The target is the PBECR2 nuclease fold domain-containing protein from Helicobacter pylori.

Target sequence: GAENKENFIKHLQSKPDGKHRLAYLHLVEPTLKEPDITLIFKDKGKEVKKEHIKAFQGDPKTIYYFLVTQDNNSKLITGLRISENYLKAEIDKADIIHSFIPQARTLKE

Starting nanobody binder, numbered sequentially along the chain: QVQLQESGGGLVQPGGSLRLSCAASGTSIRFHYLGWYRQAPGKERELVASILSAELTEYAESVEGRFTISRDNVKNTLYLQMNSLKPEDTAMYYCRDFNSDSWGQGTQVTVSS

Folding the sequences together gives this model.
Amino acid sequence: GAENKENFIKHLQSKPDGKHRLAYLHLVEPTLKEPDITLIFKDKGKEVKKEHIKAFQGDPKTIYYFLVTQDNNSKLITGLRISENYLKAEIDKADIIHSFIPQARTLKE
Amino acid sequence: QVQLQESGGGLVQPGGSLRLSCAASGTSIRFHYLGWYRQAPGKERELVASILSAELTEYAESVEGRFTISRDNVKNTLYLQMNSLKPEDTAMYYCRDFNSDSWGQGTQVTVSS
């Protein structure tokens, strides 16, 4: 709810690059609602987190926004831009990979 | 519910090293977003270091290059290796699990000759 959003914003402000992270807050909702990729991480069969990634056309380059959530997206943990290499590494670690590119389907049904 | 317990604080001379530990119980911290904070007297609690994965760690500018955050998933423990300690690093140090919004009770680090 509103208190989680406040805690999330305070968390981003506490980072060394806090102003930079706050400049991308407008990317949070699109990444949460319509991610390009969602990665699900489990430990001992239980879901621990989801990582949502969305590519945005940037000027001059593409931005990959990375949003970490818990509790079926009800809790925002952190959000930041990431490199393509970091994204590939996270994909290799995920237990479940959901791709929302138009011709793709979820891998586990 | 996760419970966090810090240890490894103490009195150390300038230039010395300490390794703080934060033992977690109640749940695995394997994929958790974790951090170390510190609070000096009269100051706000500040984020010192955070870790999402071995490849995604972040540090306050004041500790960059001197402190290293890491995690041992077998021991379910978060670490802060603190090298080249300065009097300005004197503070109560707390670990935090952002996933559960849990805090430890803190461990005192005092850097003094």

All structures and outcomes here come from computation, and none was measured in an experiment.

## Design 1: N99Q

In the binder's CDR3 loop, N99 rests against target Q70 and makes a backbone hydrogen bond to target K75. Does N99Q make a better binder?

Yes, it is predicted to, and it becomes the current lead. Q99 hydrogen bonds to the backbone of target V48, and its own backbone bonds to Q70. Glutamine's extra reach probably helps, although binder F31 stops packing against target K49.

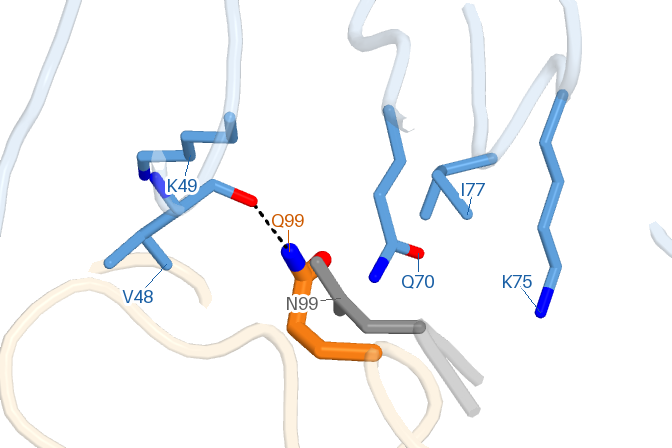
N99Q near target V48, Q70 and K75, with the old side chain gray, the new one orange and target residues blue. In every panel, a dashed line is a polar contact in that particular model; the text counts only contacts that most of the models share.

## Design 2: Y33V

Binder Y33, in CDR1, hydrogen bonds to target H11 and K15 and lies against H11, I77 and T78. Would Y33V leave binding unaffected?

No, predicted binding drops. V33 keeps only the I77 contact, as one might expect of a short side chain that cannot form hydrogen bonds.

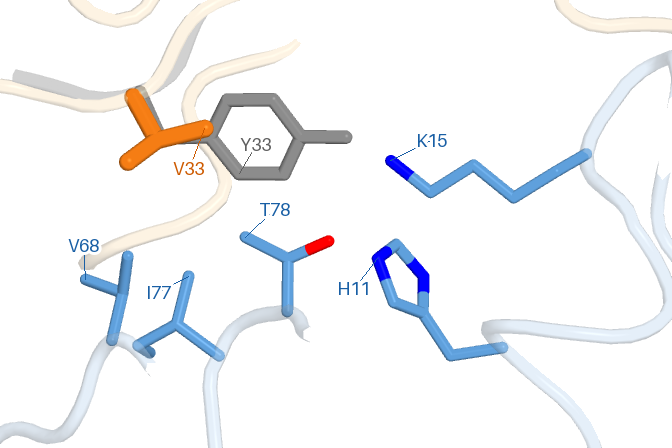
Y33V beside target H11, K15, I77 and T78.

## Design 3: Y33L and S50D

Binder Y33 and the CDR2 residue S50 both hydrogen bond to target K15. Is binding diminished when Y33L and S50D come together?

No, it is predicted to stay about level, and the current lead stands. L33 touches only target I77, while D50 hydrogen bonds to target H11 and forms a salt bridge with K15. The aspartate may take over the tyrosine's polar duties.

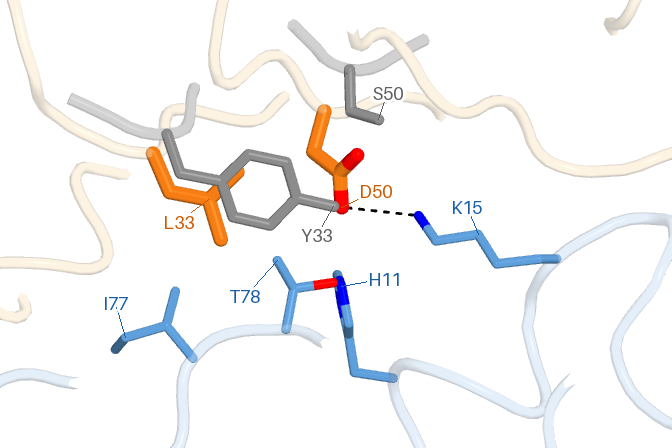
Y33L and S50D with target H11, K15, I77 and T78.

## Design 4: Y59A

Binder Y59, in CDR2, only grazes target P16. With Y59A, would the binder hold on more firmly?

No, the modelled hold is about as firm as before, and the replacement is not kept. Alanine is just as marginal a neighbor of P16, suggesting that the ring adds little to the interface.

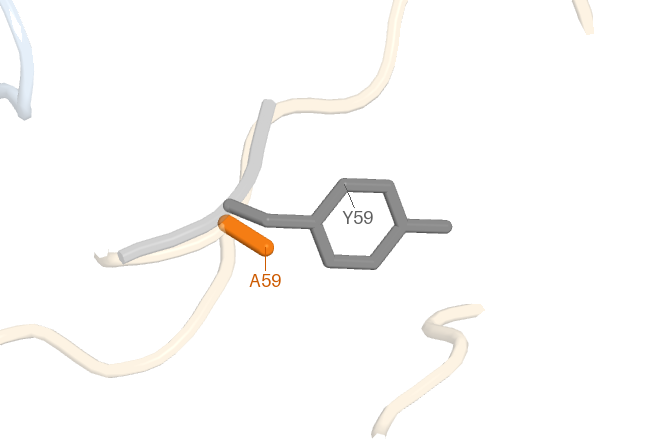
Y59A, with no target residue near enough to draw.

## Design 5: L52F and E55F

In the binder's CDR2, L52 sits against target F66, while E55 touches target Y86 and forms a salt bridge with K93. Would L52F with E55F strengthen the grip?

No, the predicted grip is far weaker. Neither phenylalanine can be placed reliably, so contacts cannot explain the result. Crowding at 52 and lost charge at 55 are both plausible causes.

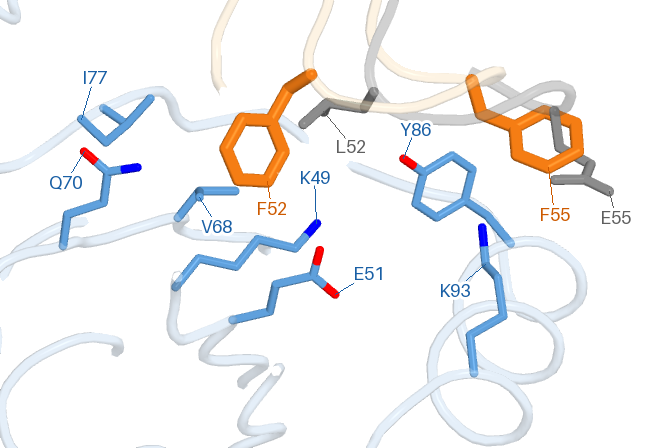
L52F and E55F among target residues including K49, V68, Y86 and K93.

## Design 6: Y33T

Y33T puts a small polar residue where the binder's tyrosine spans target H11, K15, I77 and T78. Is this version a better binder than the current lead?

No, it is predicted to be much poorer. T33 merely brushes I77. Threonine has a hydroxyl too, but apparently holds it too near the backbone to reach H11 or K15.

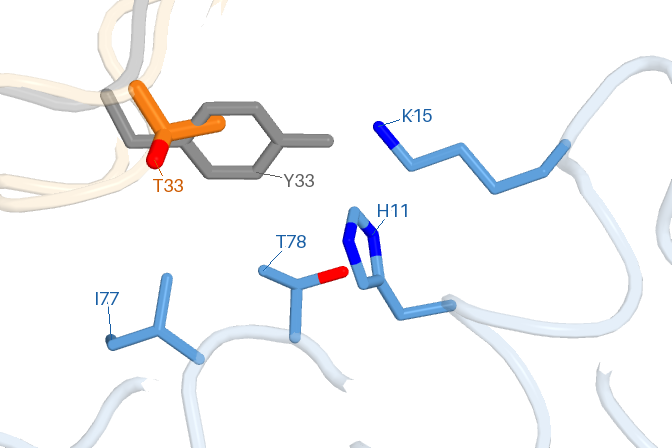
Y33T alongside target H11, K15, I77 and T78.

## Design 7: Y33E

Y33E swaps the same ring, with its hydrogen bonds to target H11 and K15, for a flexible acid. Is it true that binding would be unaffected?

No, computed binding rises, and Y33E joins N99Q in the current lead. E33 keeps the H11 hydrogen bond and the contact with target T78, and forms a salt bridge with K15. Glutamate seems to combine sufficient reach with a charge that complements the lysine. Elsewhere, binder F31, E58 and Q99 gain packing against target K49, P16 and I77, respectively.

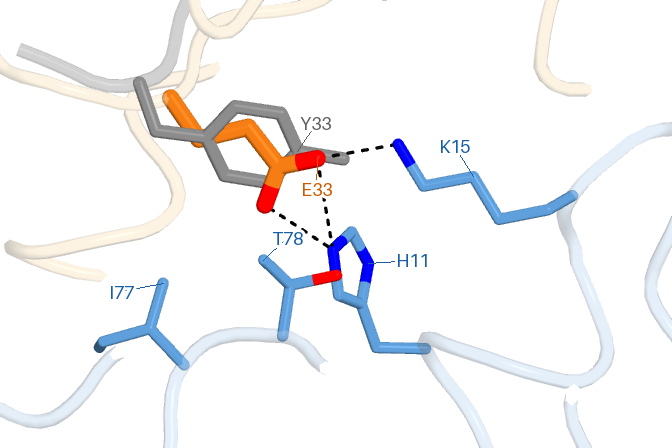
Y33E with target H11, K15, I77 and T78.

## Design 8: E58Y

Binder E58, in CDR2, forms salt bridges with target K15 and R21 and touches P16, but also lies near the target's negatively charged D17. Is binding diminished in the E58Y variant?

Yes, the prediction falls sharply. Y58 lies against K15 and P16, but both bridges vanish, as does the hydrogen bond from binder S28 to target D43. The bridges seem to matter much more than any repulsion from D17.

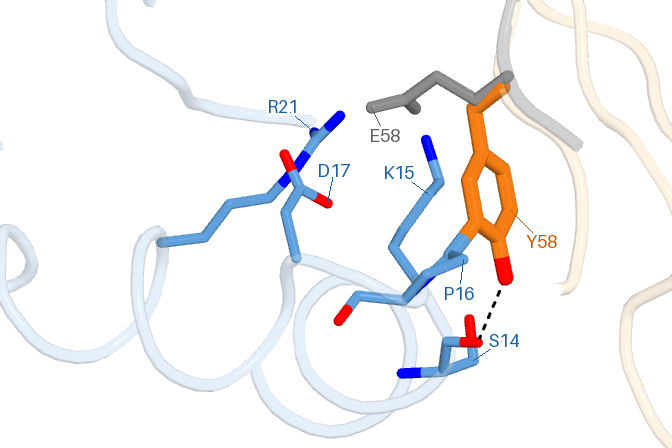
E58Y beside target K15, P16, D17 and R21.

## Design 9: E33L

The current lead's E33 engages target H11, K15 and T78. Would the binder hold more firmly with E33L?

No, it is expected to hold less firmly. L33 nestles against target I77 and T78, and binder Q99 gains a hydrogen bond to target Q70. These contacts apparently cannot repay the lost polar bonds to H11 and K15.

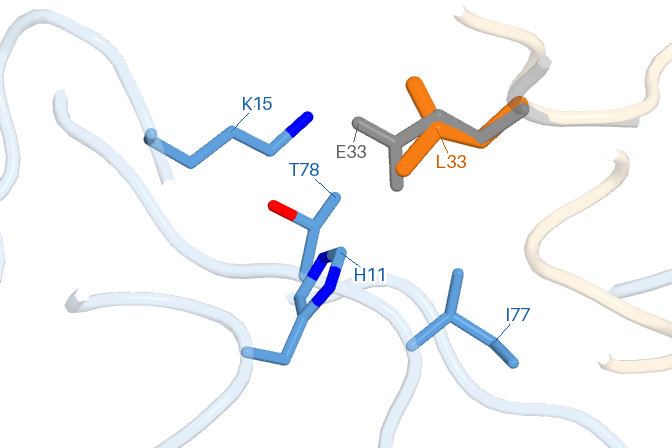
E33L near target H11, K15, I77 and T78.

## Design 10: E33D

E33D shortens by one carbon the binder acid that reaches target H11 and K15. Would that strengthen the grip?

No, it greatly weakens the modelled grip. D33 pairs with target K49 instead, close to the like charge of target E51. Other contacts shift, and binder L52 leaves target F66. Charge alone seems insufficient without the length to deliver it to K15.

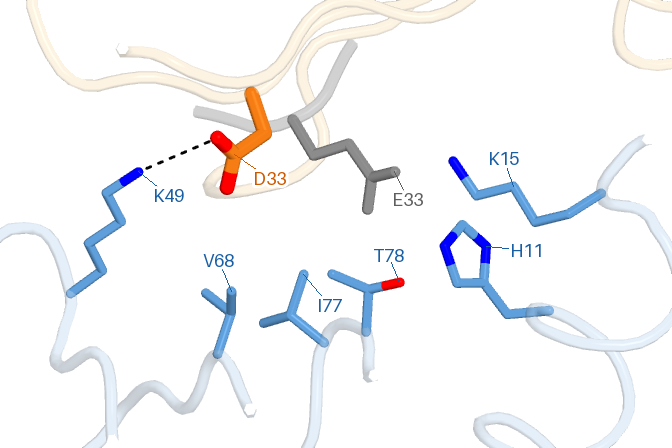
E33D with target H11, K15, K49 and their neighbors.

## Design 11: E55Y

Binder E55 leans on target Y86 and pairs with K93, though the target's acidic E90 is close by. Does E55Y give a better binder?

No, a poorer one is predicted. Y55 still touches Y86, but the salt bridge is gone, which is the likely cost. Binder S28 also loses its bond to target D43.

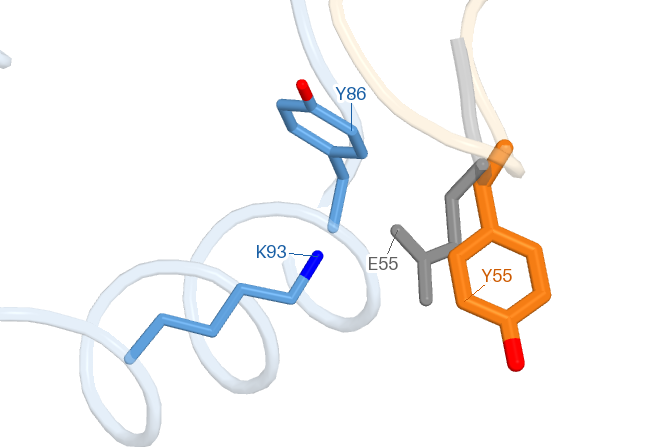
E55Y next to target Y86 and K93.

## Design 12: L52W

L52W puts the largest side chain where the binder's leucine meets target F66. Would binding be unaffected?

No, predicted binding drops steeply. The tryptophan's placement is uncertain, leaving no contacts to interpret. Taken with the earlier design containing L52F, this suggests limited room for a ring.

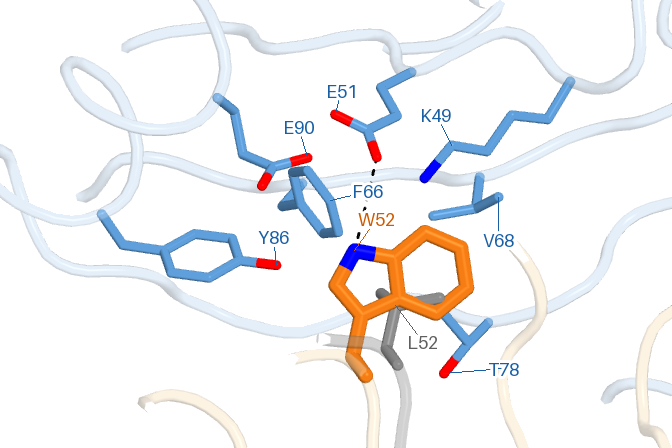
L52W amid target residues including F66, V68, T78 and Y86.

## Design 13: S50E

Binder S50 offers a small hydroxyl to target K15. Is binding diminished by S50E?

Yes, computed binding is greatly diminished. E50 forms salt bridges with target K15 and R21, but sits near target D17, and binder E58 loses its own bridge to K15. With binder E33 and E58 already there, a third acid may overcrowd the site. The earlier design that tolerated S50D had a shorter acid here and a neutral residue at 33.

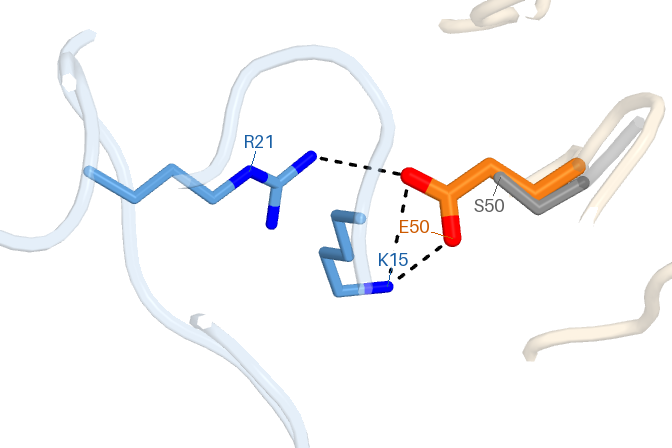
S50E facing target K15 and R21.

## Design 14: D101Y

In CDR3, binder D101 forms a salt bridge with target K75. With D101Y in place, would the hold be firmer?

No, the predicted hold is looser. Y101 hydrogen bonds to target N4 and lies against N7 and K75, but these contacts appear to be worth less than the charge pair.

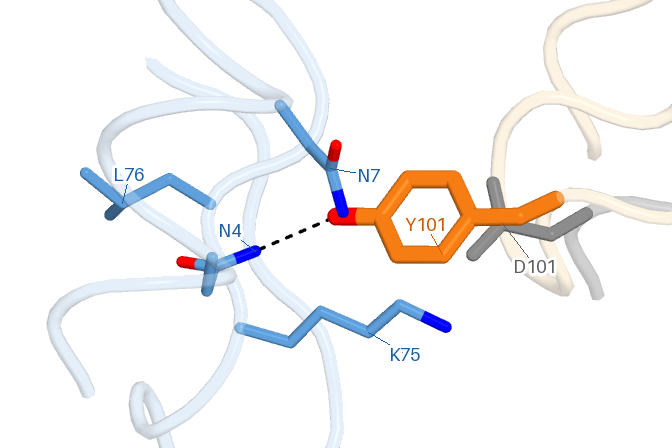
D101Y near target N4, N7 and K75.

## Design 15: L56W and D101Y

Binder L56, in CDR2, rests on target L80 and Y86, while binder D101 pairs with target K75. Would L56W together with D101Y strengthen the grip?

No, modelled binding stays roughly where it was, and neither is kept. Y101 repeats its previous contacts, while W56 adds target I82 to the leucine's partners. Binder L52 also moves from target F66 to L80. Since D101Y alone does worse, L56W appears to compensate, perhaps through broader hydrophobic contact.

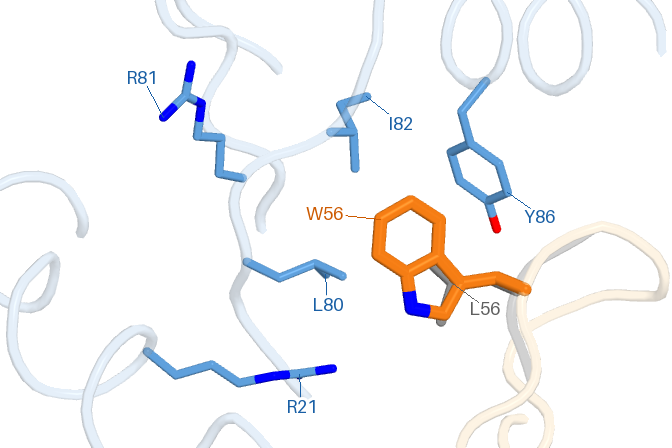
L56W beside target L80, I82 and Y86.

## Design 16: L56I

L56I moves the branch point of the binder side chain that touches target L80 and Y86. Is the result a better binder?

No, it is predicted to be poorer. I56 keeps both partners, and some packing is gained elsewhere, so the contacts do not explain the decline.

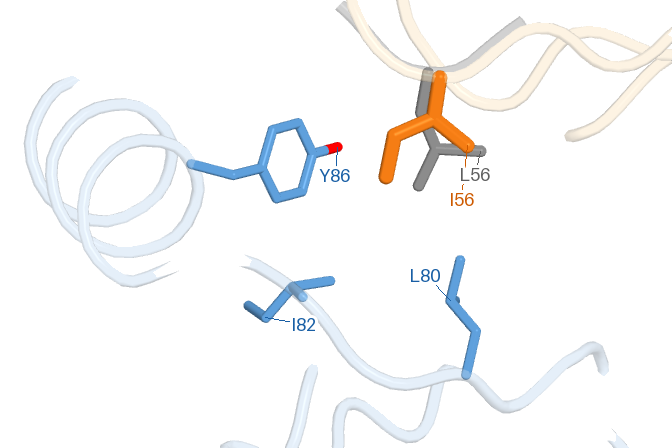
L56I with target L80, I82 and Y86.

## Design 17: E33N

E33N substitutes a shorter, neutral amide for the binder acid bonded to target H11 and K15. Is it true that this leaves binding unaffected?

No, expected binding falls a long way. N33 has no dependable modelled position, but a loss of both reach and charge would fit the other results at this site.

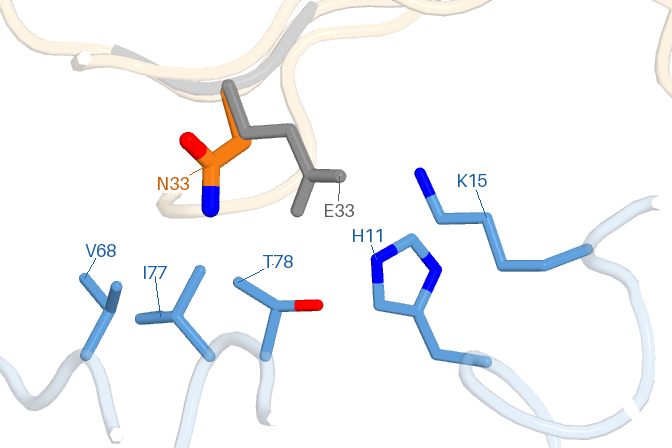
E33N laid onto the earlier design's pose, near target H11, K15, I77 and T78.

## Design 18: S28N

Binder S28, in CDR1, hydrogen bonds to target D43. Does S28N diminish binding?

No, predicted binding is about the same, and the current lead stays. N28 keeps the bond and adds packing against D43, seemingly to little effect.

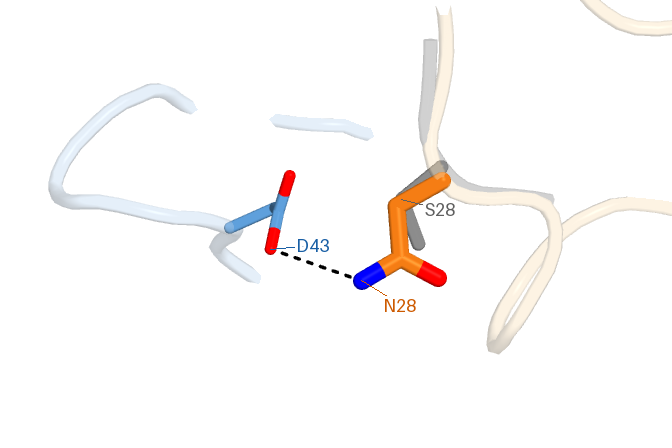
S28N next to target D43.

## Design 19: F31L and F98T

Binder F31, in CDR1, lies against target F41 and K49, with a backbone hydrogen bond to the latter. Binder F98, in CDR3, rests on target H11. Would F31L with F98T strengthen the grip?

Yes, the computed grip is stronger, and both are carried forward. L31 keeps those contacts and adds target V48, while T98 touches target H11 and I77. Binder R30 gains a hydrogen bond to the backbone of target K42, and binder R96 gains one to H11. Lost are the links from binder S28, Q99 and D101 to target D43, V48 and K75, respectively. Smaller side chains may let the loops settle more favorably, but neither replacement can be credited alone.

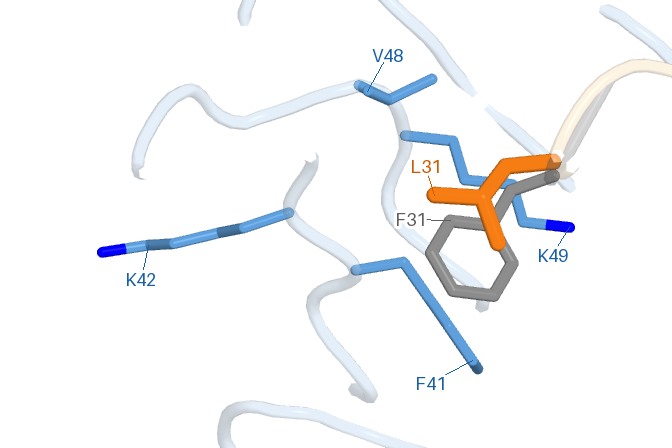
F31L among target F41, K42, V48 and K49.

## What the target wants

The best design overall carries F31L, Y33E, F98T and N99Q. It is predicted to bind far better than the starting nanobody, with a confidently modelled interface.

Final sequence: QVQLQESGGGLVQPGGSLRLSCAASGTSIRLHELGWYRQAPGKERELVASILSAELTEYAESVEGRFTISRDNVKNTLYLQMNSLKPEDTAMYYCRDTQSDSWGQGTQVTVSS

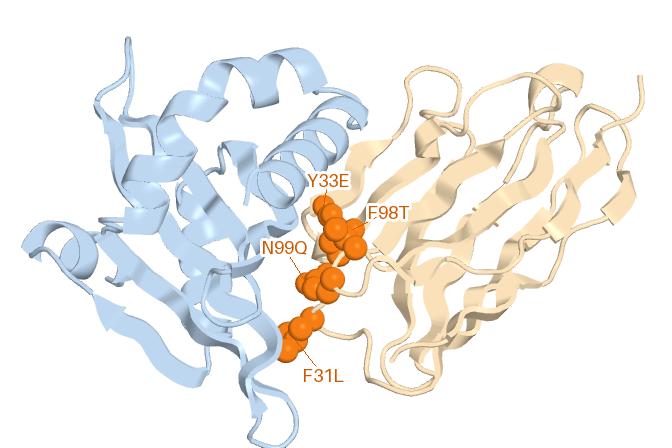
The final complex, with the target pale blue, the binder pale orange and side chains that differ from the start as orange spheres.

The predictions favor well-placed acids around target K15: a glutamate at binder 33, long enough to reach both K15 and target H11, and another at 58 that also pairs with target R21. Alongside them, binder 50 does better as a small, neutral serine. Binder E55 supplies a further useful charge opposite target K93.

For packing, they favor leucine at binder 52 against target F66, and leucine or possibly tryptophan at 56 against target L80 and Y86. Binder L31 and T98 are favored as a pair, as is glutamine over asparagine at 99. Binder positions 28 and 59 tolerate the replacements tried.

The predictions argue against short side chains at binder 33, an extra acid crowding target K15, large rings at binder 52, isoleucine at 56, and trading the acids at 55, 58 or 101 for tyrosine.